Editing a nanobody against a DUF3244 domain-containing protein

The target was a DUF3244 domain-containing protein from Bacteroidaceae, possibly a single domain of it. The site combined a face of beta strands, bearing tyrosines and alanines, with loops that supplied acidic and polar side chains. All structures and binding effects described here came from computation, and none was measured.

Target sequence: MKPFLLGCLFALVCINAFGEEVNIELQKKEKEAGTRSLSFAPTATHDGNALYIYYEDYLLTNLQVTVKDLSGNTVYSNVIIVSYNQPYAFALNNVESGEYMLELSYENKSLYGYFYIIKH

Starting nanobody (VHH), 122 residues: QVQLQESGGGLVQPGGSLTLSCAASGYTSNIIAMGWFRQAPGKENEGVAAILLNVGFPTYADSVKGRFTISRDNAKDTVYLRMNSLKPEDTAIYYCASKVFNPGTFKLYFYWGQGTQVTVSS

Predicted starting complex, target first:
Amino acid sequence: MKPFLLGCLFALVCINAFGEEVNIELQKKEKEAGTRSLSFAPTATHDGNALYIYYEDYLLTNLQVTVKDLSGNTVYSNVIIVSYNQPYAFALNNVESGEYMLELSYENKSLYGYFYIIKH
Amino acid sequence: QVQLQESGGGLVQPGGSLTLSCAASGYTSNIIAMGWFRQAPGKENEGVAAILLNVGFPTYADSVKGRFTISRDNAKDTVYLRMNSLKPEDTAIYYCASKVFNPGTFKLYFYWGQGTQVTVSS
């Protein structure tokens, strides 16, 4: 293991520009009773510099990714493909420290979650 | 299993320029991002610049914007940090770093090199 500041092992804010990931808790906007799909839902994390979208199944196409500030302004929007073998990584341009909402839409489903950016 | 080798550090006068390079070896196809952080004596680590390899998108710390440029050479799995208008405050050990995805564990892992010294002094 390469030298890493020991005082920062358990504190996410002590990690540099490639800091440890913080999970973004995603919730469904609606629940579909009676449907048992084995499709995994995508998941998301951030490290203060970039966001990472994961999909733990073969392939998810046409995943719509939107990030909004709390005033409702869109600060990121894209349609992506994500697979088991590679997360999709992106960064937010010229954003202030604050709370943001991530929204993921795919296959008539929608997930959303809030996360906080601390700018250094 | 990714190994990173920095080079290009040295002594330079204020206002001068240096270019650091970082060559990645091993399982480089799963590298998601590469970048640089630095540590000055008596100070905490500071992120400097990073580039997302899938889209080539760079990010910078506010303290280096406009002076430093990160770039990559996809053919060589190498990233560069071109540092212009260097200040004494930029004196530090500069570490190349990477985030690498392991599909077997479904996690990103953080790797960094041994560092290269940059000293800005008159």

Numbering was sequential along each chain, without an antibody scheme. At the start, the binder's CDR2 lay against target A89, F90 and A91, while CDR3 stretched from target F18 and D47 across Y52 and Y54 to the Y84 to P87 loop. Each candidate was made from, and compared with, the best design so far, called the working design.

A50R, in the binder's CDR2, left predicted affinity about the same. The alanine had packed against target F18. Arginine kept that contact, formed a salt bridge with target D47 and hydrogen-bonded to N49 and Y52, while binder I32 and F101 lost touch with target Q86. The new bonds may only have repaid the cost of accommodating a large charged group. The edit was not kept.

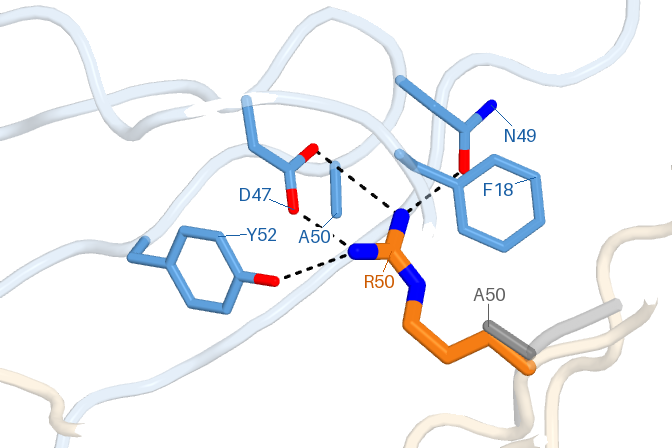
Binder edit A50R, with the old side chain in gray, the new one in orange, and target F18, D47, N49, A50 and Y52 in blue. Each close-up shows one of several predicted models, with close polar atoms joined by dashes; the text counts only contacts that most of the models share.

F106I, in CDR3, gave a predicted loss. Phenylalanine had spread across target Y54, Y55, E56 and Y84, whereas isoleucine reached only Y54 and E56. Nearby contacts rearranged, and the backbone of binder P103 lost its hydrogen bond to target Y84. Those losses may have contributed in this setting, and F106 stayed.

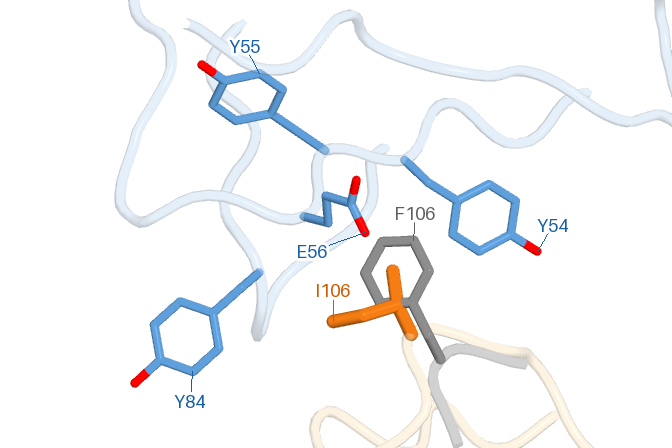
F106I beside target Y54, Y55, E56 and Y84.

I32K, in CDR1, ranked lower. Isoleucine had rested on target Y52, Q86 and P87, but the lysine variant could not be placed on the target with confidence. A charge was plausibly a poor match for that uncharged patch. The working design kept I32.

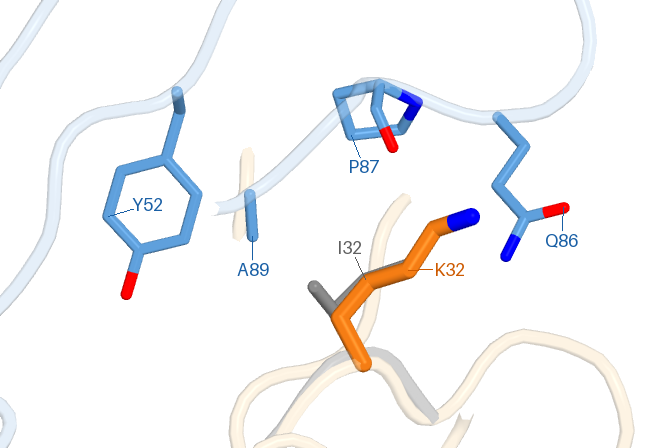
I32K laid onto the earlier design's pose, with target Y52, Q86, P87 and A89.

L52F, in CDR2, was disfavored by the calculation. Leucine had packed on the strand residues A50, A89 and F90 of the target, and with phenylalanine no reliable binding mode emerged. Both side chains are hydrophobic, so the size and rigidity of the ring were the likelier problem. Leucine was retained.

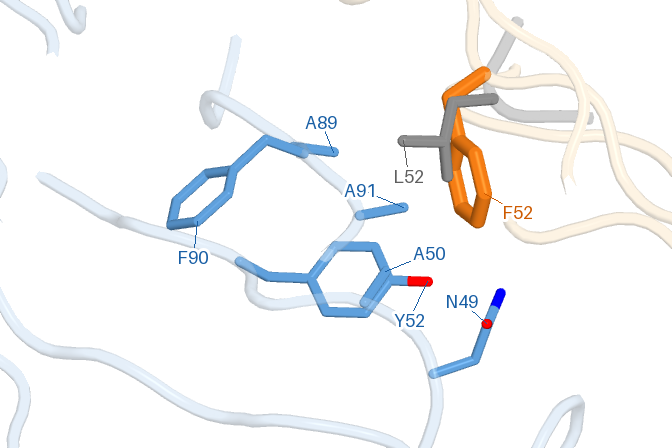
L52F near target N49, A50, Y52, A89, F90 and A91.

With A33K, in CDR1, predicted affinity rose. Alanine had touched only target F18. Lysine kept that packing and added a salt bridge to target D47, with hydrogen bonds to N49, Y52 and the backbone of A17. A50R had reached much the same partners without benefit, so position 33 may have offered a better approach to this polar cluster. The candidate became the working design.

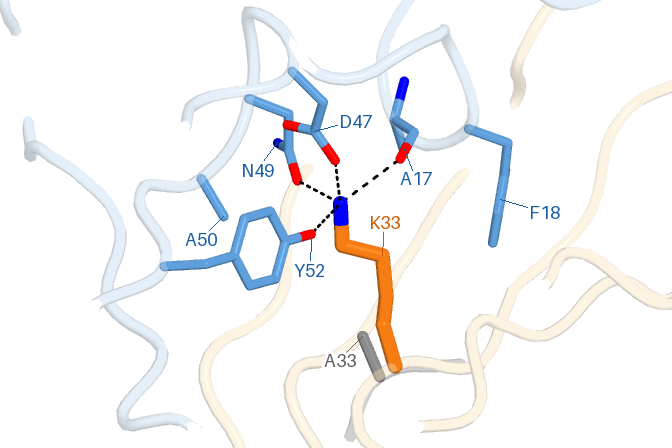
A33K with target A17, F18, D47, N49, A50 and Y52.

G35E in CDR1, T59I in CDR2 and F106T in CDR3 together produced a predicted gain. The pose shifted, bringing binder F37 onto target F18 and G19 and binder N45 onto F18, while contacts with target Q86 and P87 thinned. I59 exchanged threonine's hydrogen bond to target N49 for packing on N49 and A91. T106 kept only target Y54 and E56, as isoleucine had earlier. E35, replacing a glycine that grazed F18, put a negative charge near target D47, which would normally be a cost. No single edit could be credited, and all three were carried forward.

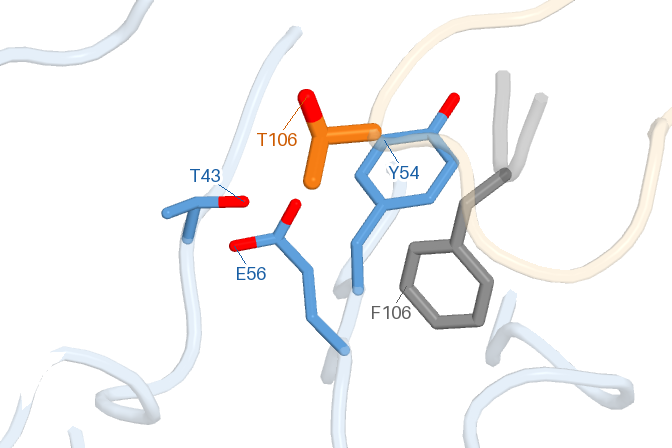
F106T with target T43, Y54 and E56, the old binder laid onto the new pose.

The modelled interface deteriorated with F101S, T106Y and F110Y, all in CDR3. F101 had covered target Y54, Y84, N85 and P87, of which serine retained only P87. Y106 left target Y54, packed on T43 and E56 and hydrogen-bonded to E56, while Y110 added a hydrogen bond to the target's G19 backbone. The new bonds may not have compensated for the missing ring at 101, though the edits were not separated. None was kept.

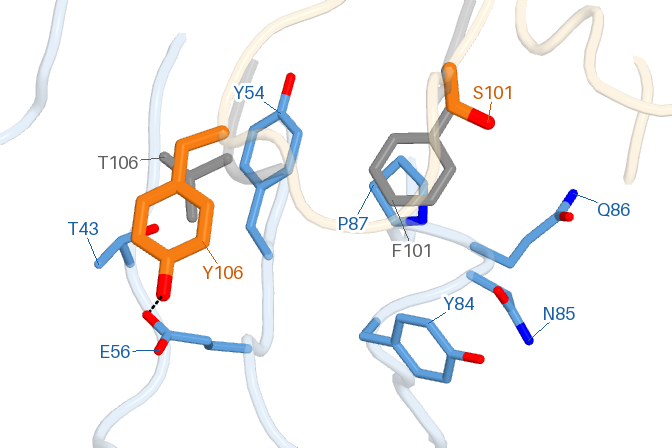
T106Y and F101S among target T43, Y54, E56 and Y84 to P87.

F57Y, in CDR2, made no appreciable difference to the ranking. Either ring packed on target A91 and N93, and tyrosine's hydroxyl added a hydrogen bond to N93. Such a bond often just replaces one to water, which could explain the flat result. F57 remained.

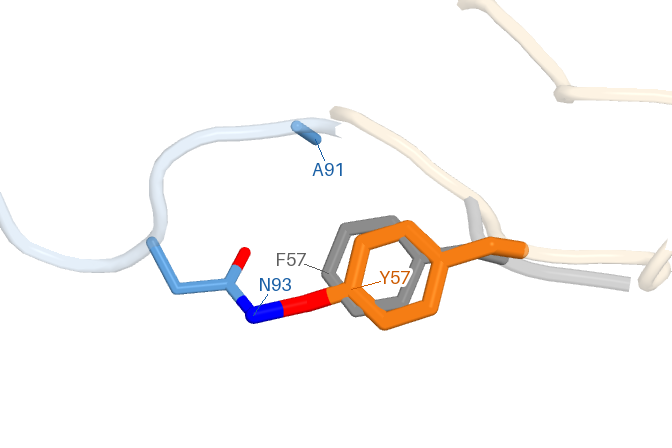
F57Y against target A91 and N93.

P103R, in CDR3, ranked level with the working design. Like proline, arginine packed on target Y84 and N85. It also hydrogen-bonded to N85, and binder I32 regained target P87. The position appeared to tolerate a very different side chain without rewarding it, and proline was kept.

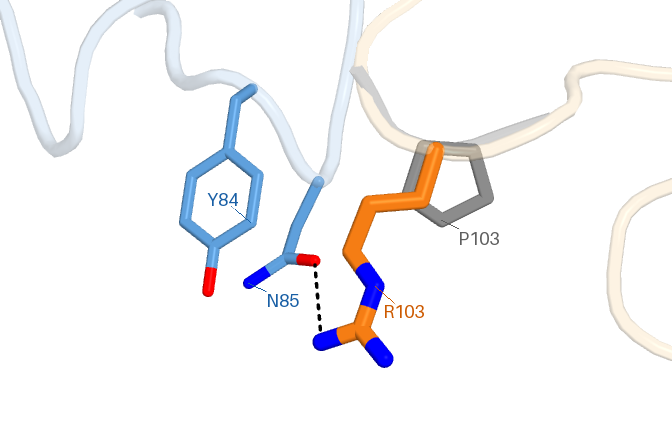
P103R beside target Y84 and N85.

Predicted affinity held steady with T105A, also in CDR3. Threonine and alanine each only brushed target Y54, although neighboring binder T106 lost its packing on that tyrosine. The side chain at 105 seemed to contribute little, and the edit was not adopted.

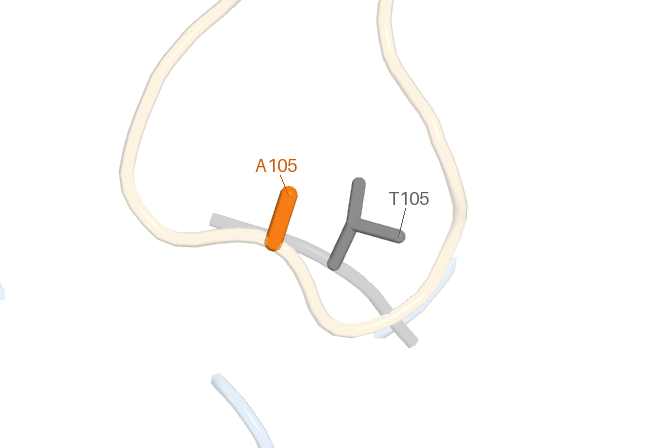
T105A, with no target residue close enough to be drawn.

K33V in CDR1, L52I in CDR2 and F110Y in CDR3 together ranked lower. Valine packed on target Y52 but could not replace lysine's salt bridge to D47 or its hydrogen bonds to N49 and Y52. I52 held target A89 and F90 but lost A91, and Y110 packed on G19 as phenylalanine had. Given the earlier result for A33K, removing the lysine was a likely contributor. The working design was unchanged.

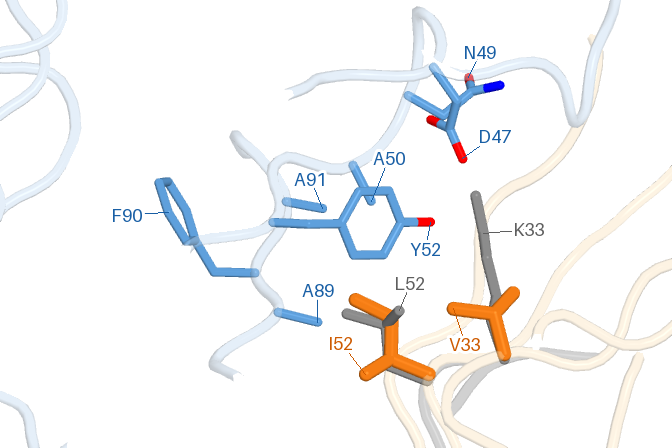
L52I and K33V with target D47, N49, A50, Y52, A89, F90 and A91.

I32W in CDR1, with F101L and L108A in CDR3, brought a large predicted loss. The complex could no longer be modelled with confidence. I32 had by then made only light contact, but F101 had covered target Y54 and the Y84 loop, and L108 had packed on target E21, Y52 and Y54. Shrinking both CDR3 residues may have removed too much support, or the tryptophan may not have fitted. All three were discarded.

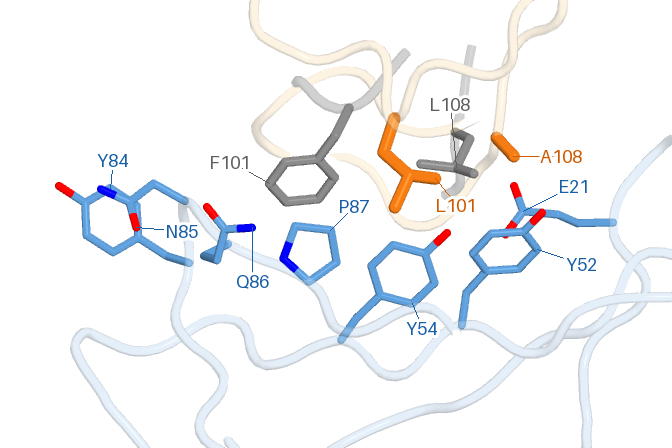
F101L and L108A laid onto the earlier design's pose, with target E21, Y52, Y54 and Y84 to P87.

With L108K alone, predicted affinity fell. Besides its packing, leucine had made backbone hydrogen bonds to target E21 and Y54. Lysine lost these and the contact with Y52, despite forming a salt bridge to E21. Binder K99 also picked up target E21 and Y52. A close nonpolar fit appeared to be worth more here than charge pairing, and L108 stayed.

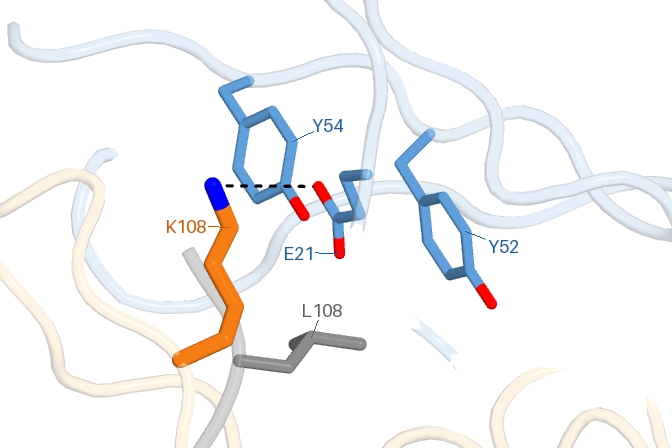
L108K with target E21, Y52 and Y54.

L108F was strongly disfavored by the calculation. The ring packed on the same target residues as leucine, E21, Y52 and Y54, but the backbone hydrogen bonds disappeared, and binder F101 and P103 came away from target Y84. The extra bulk probably displaced CDR3, suggesting that hydrophobicity was not enough without the right shape. The edit was dropped.

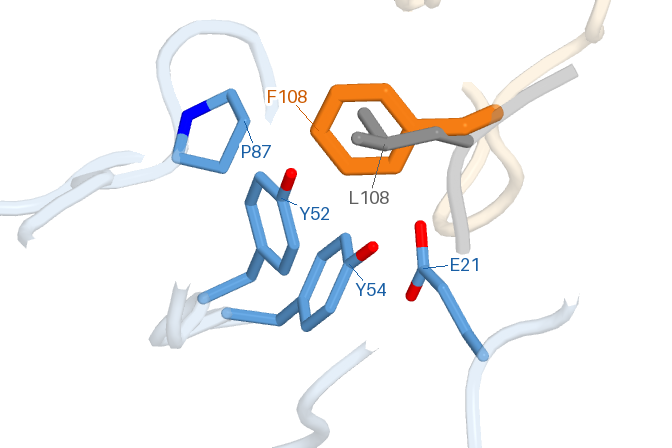
L108F near target E21, Y52, Y54 and P87.

K99R, in CDR3, ranked higher. Arginine made the same contacts as lysine, packing and forming a salt bridge with target D47 and hydrogen-bonding to the G19 backbone. Elsewhere, binder I59 gained target F18 and H120 and binder A61 gained F18, while binder F37 left G19 and N45 left F18. The broader guanidinium group may have seated the binder better, but its own contacts did not explain the result. This candidate became the working design.

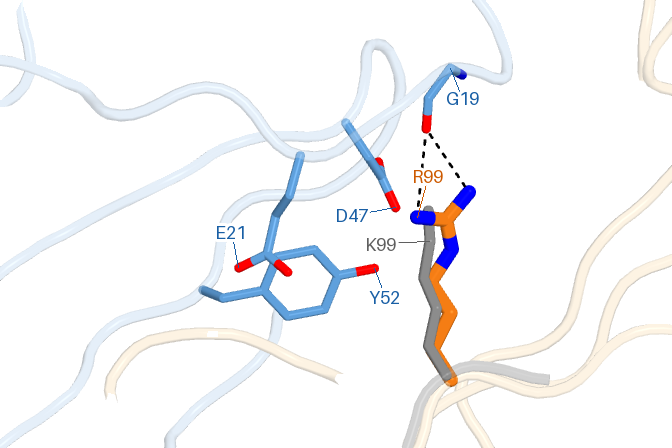
K99R with target G19, E21, D47 and Y52.

The modelled interface deteriorated sharply with F57M in CDR2 and F101D and L108I in CDR3. No dependable placement was found. The edits removed the ring that lay on target A91 and N93, put a charge where F101 had met target Y54 and Y84, and moved the branch point of the closely fitted side chain at 108. Any of these could have been responsible, and none was kept.

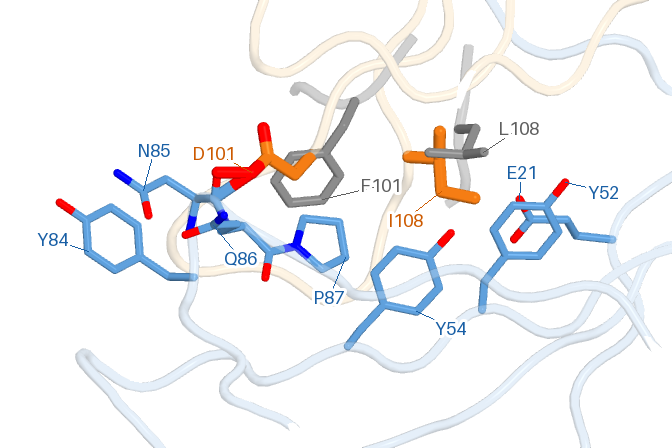
F101D and L108I laid onto the earlier design's pose, with target E21, Y52, Y54 and Y84 to P87.

R99K, T106I and L108G, all in CDR3, gave a predicted loss. K99 retained target G19 and D47 and also reached E21 and Y52, but binder I59 and A61 lost the contacts gained with arginine. I106 touched target Y54 and E56 as threonine had. G108 preserved the backbone hydrogen bonds to target E21 and Y54 but had no side chain to pack. The reversal at 99 and the vacated space at 108 were both plausible causes, and the working design stood.

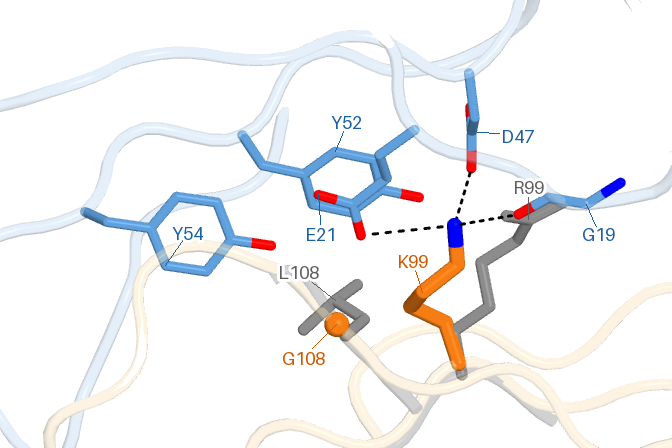
R99K and L108G with target G19, E21, D47, Y52 and Y54.

With R99T, predicted affinity fell steeply. The model no longer settled on a credible complex. Short, neutral threonine could not supply arginine's salt bridge to target D47 and was unlikely to reach the G19 backbone, suggesting that this position needed a long, basic side chain. R99 was retained.

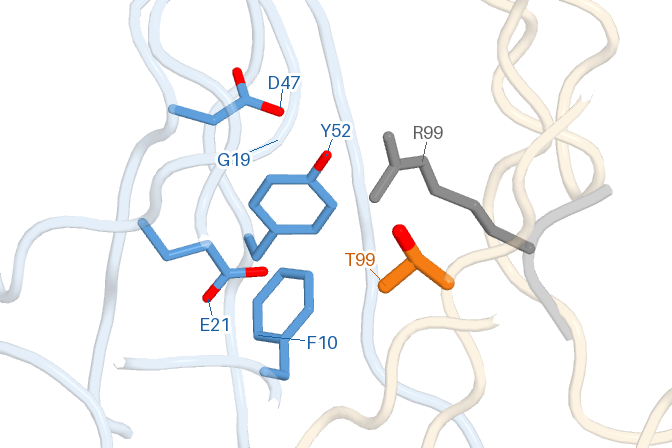
R99T with target F10, G19, E21, D47 and Y52.

The best design overall carried A33K, G35E, T59I, K99R and F106T. It ranked far above the starting nanobody, and its interface was predicted with confidence.

Final sequence: QVQLQESGGGLVQPGGSLTLSCAASGYTSNIIKMEWFRQAPGKENEGVAAILLNVGFPIYADSVKGRFTISRDNAKDTVYLRMNSLKPEDTAIYYCASRVFNPGTTKLYFYWGQGTQVTVSS

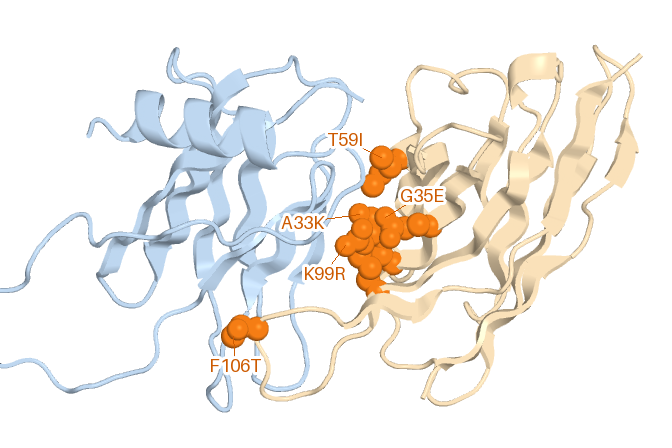
The whole final complex, with the target in pale blue, the binder in pale orange and the side chains that differ from the start as orange spheres.

Against this target, the predictions favored long, positive side chains directed at D47. These were lysine at binder position 33, which also bonded to target N49 and Y52, and arginine at 99, which also held the G19 backbone. Around them, the calculations preferred well-fitted hydrophobic residues: leucine at 108 on target E21, Y52 and Y54, leucine at 52 on A89 to A91, and isoleucine at 32 on Y52. Phenylalanine at 101 covered target Y54 and the Y84 loop, and every candidate that replaced it ranked lower, though always with other edits. Binder E35, I59 and T106 were supported only as a set, while positions 57, 103 and 105 tolerated the single edits tried.

The changes to avoid, according to the predictions, were phenylalanine at binder 52 or 108, lysine at 32 or 108, and loss of the positive charge at 99 and probably at 33. An added hydrogen bond or salt bridge was not enough for a predicted gain, and the favored designs paired charges with target D47 while preserving the fit of CDR3 over Y52 and Y54.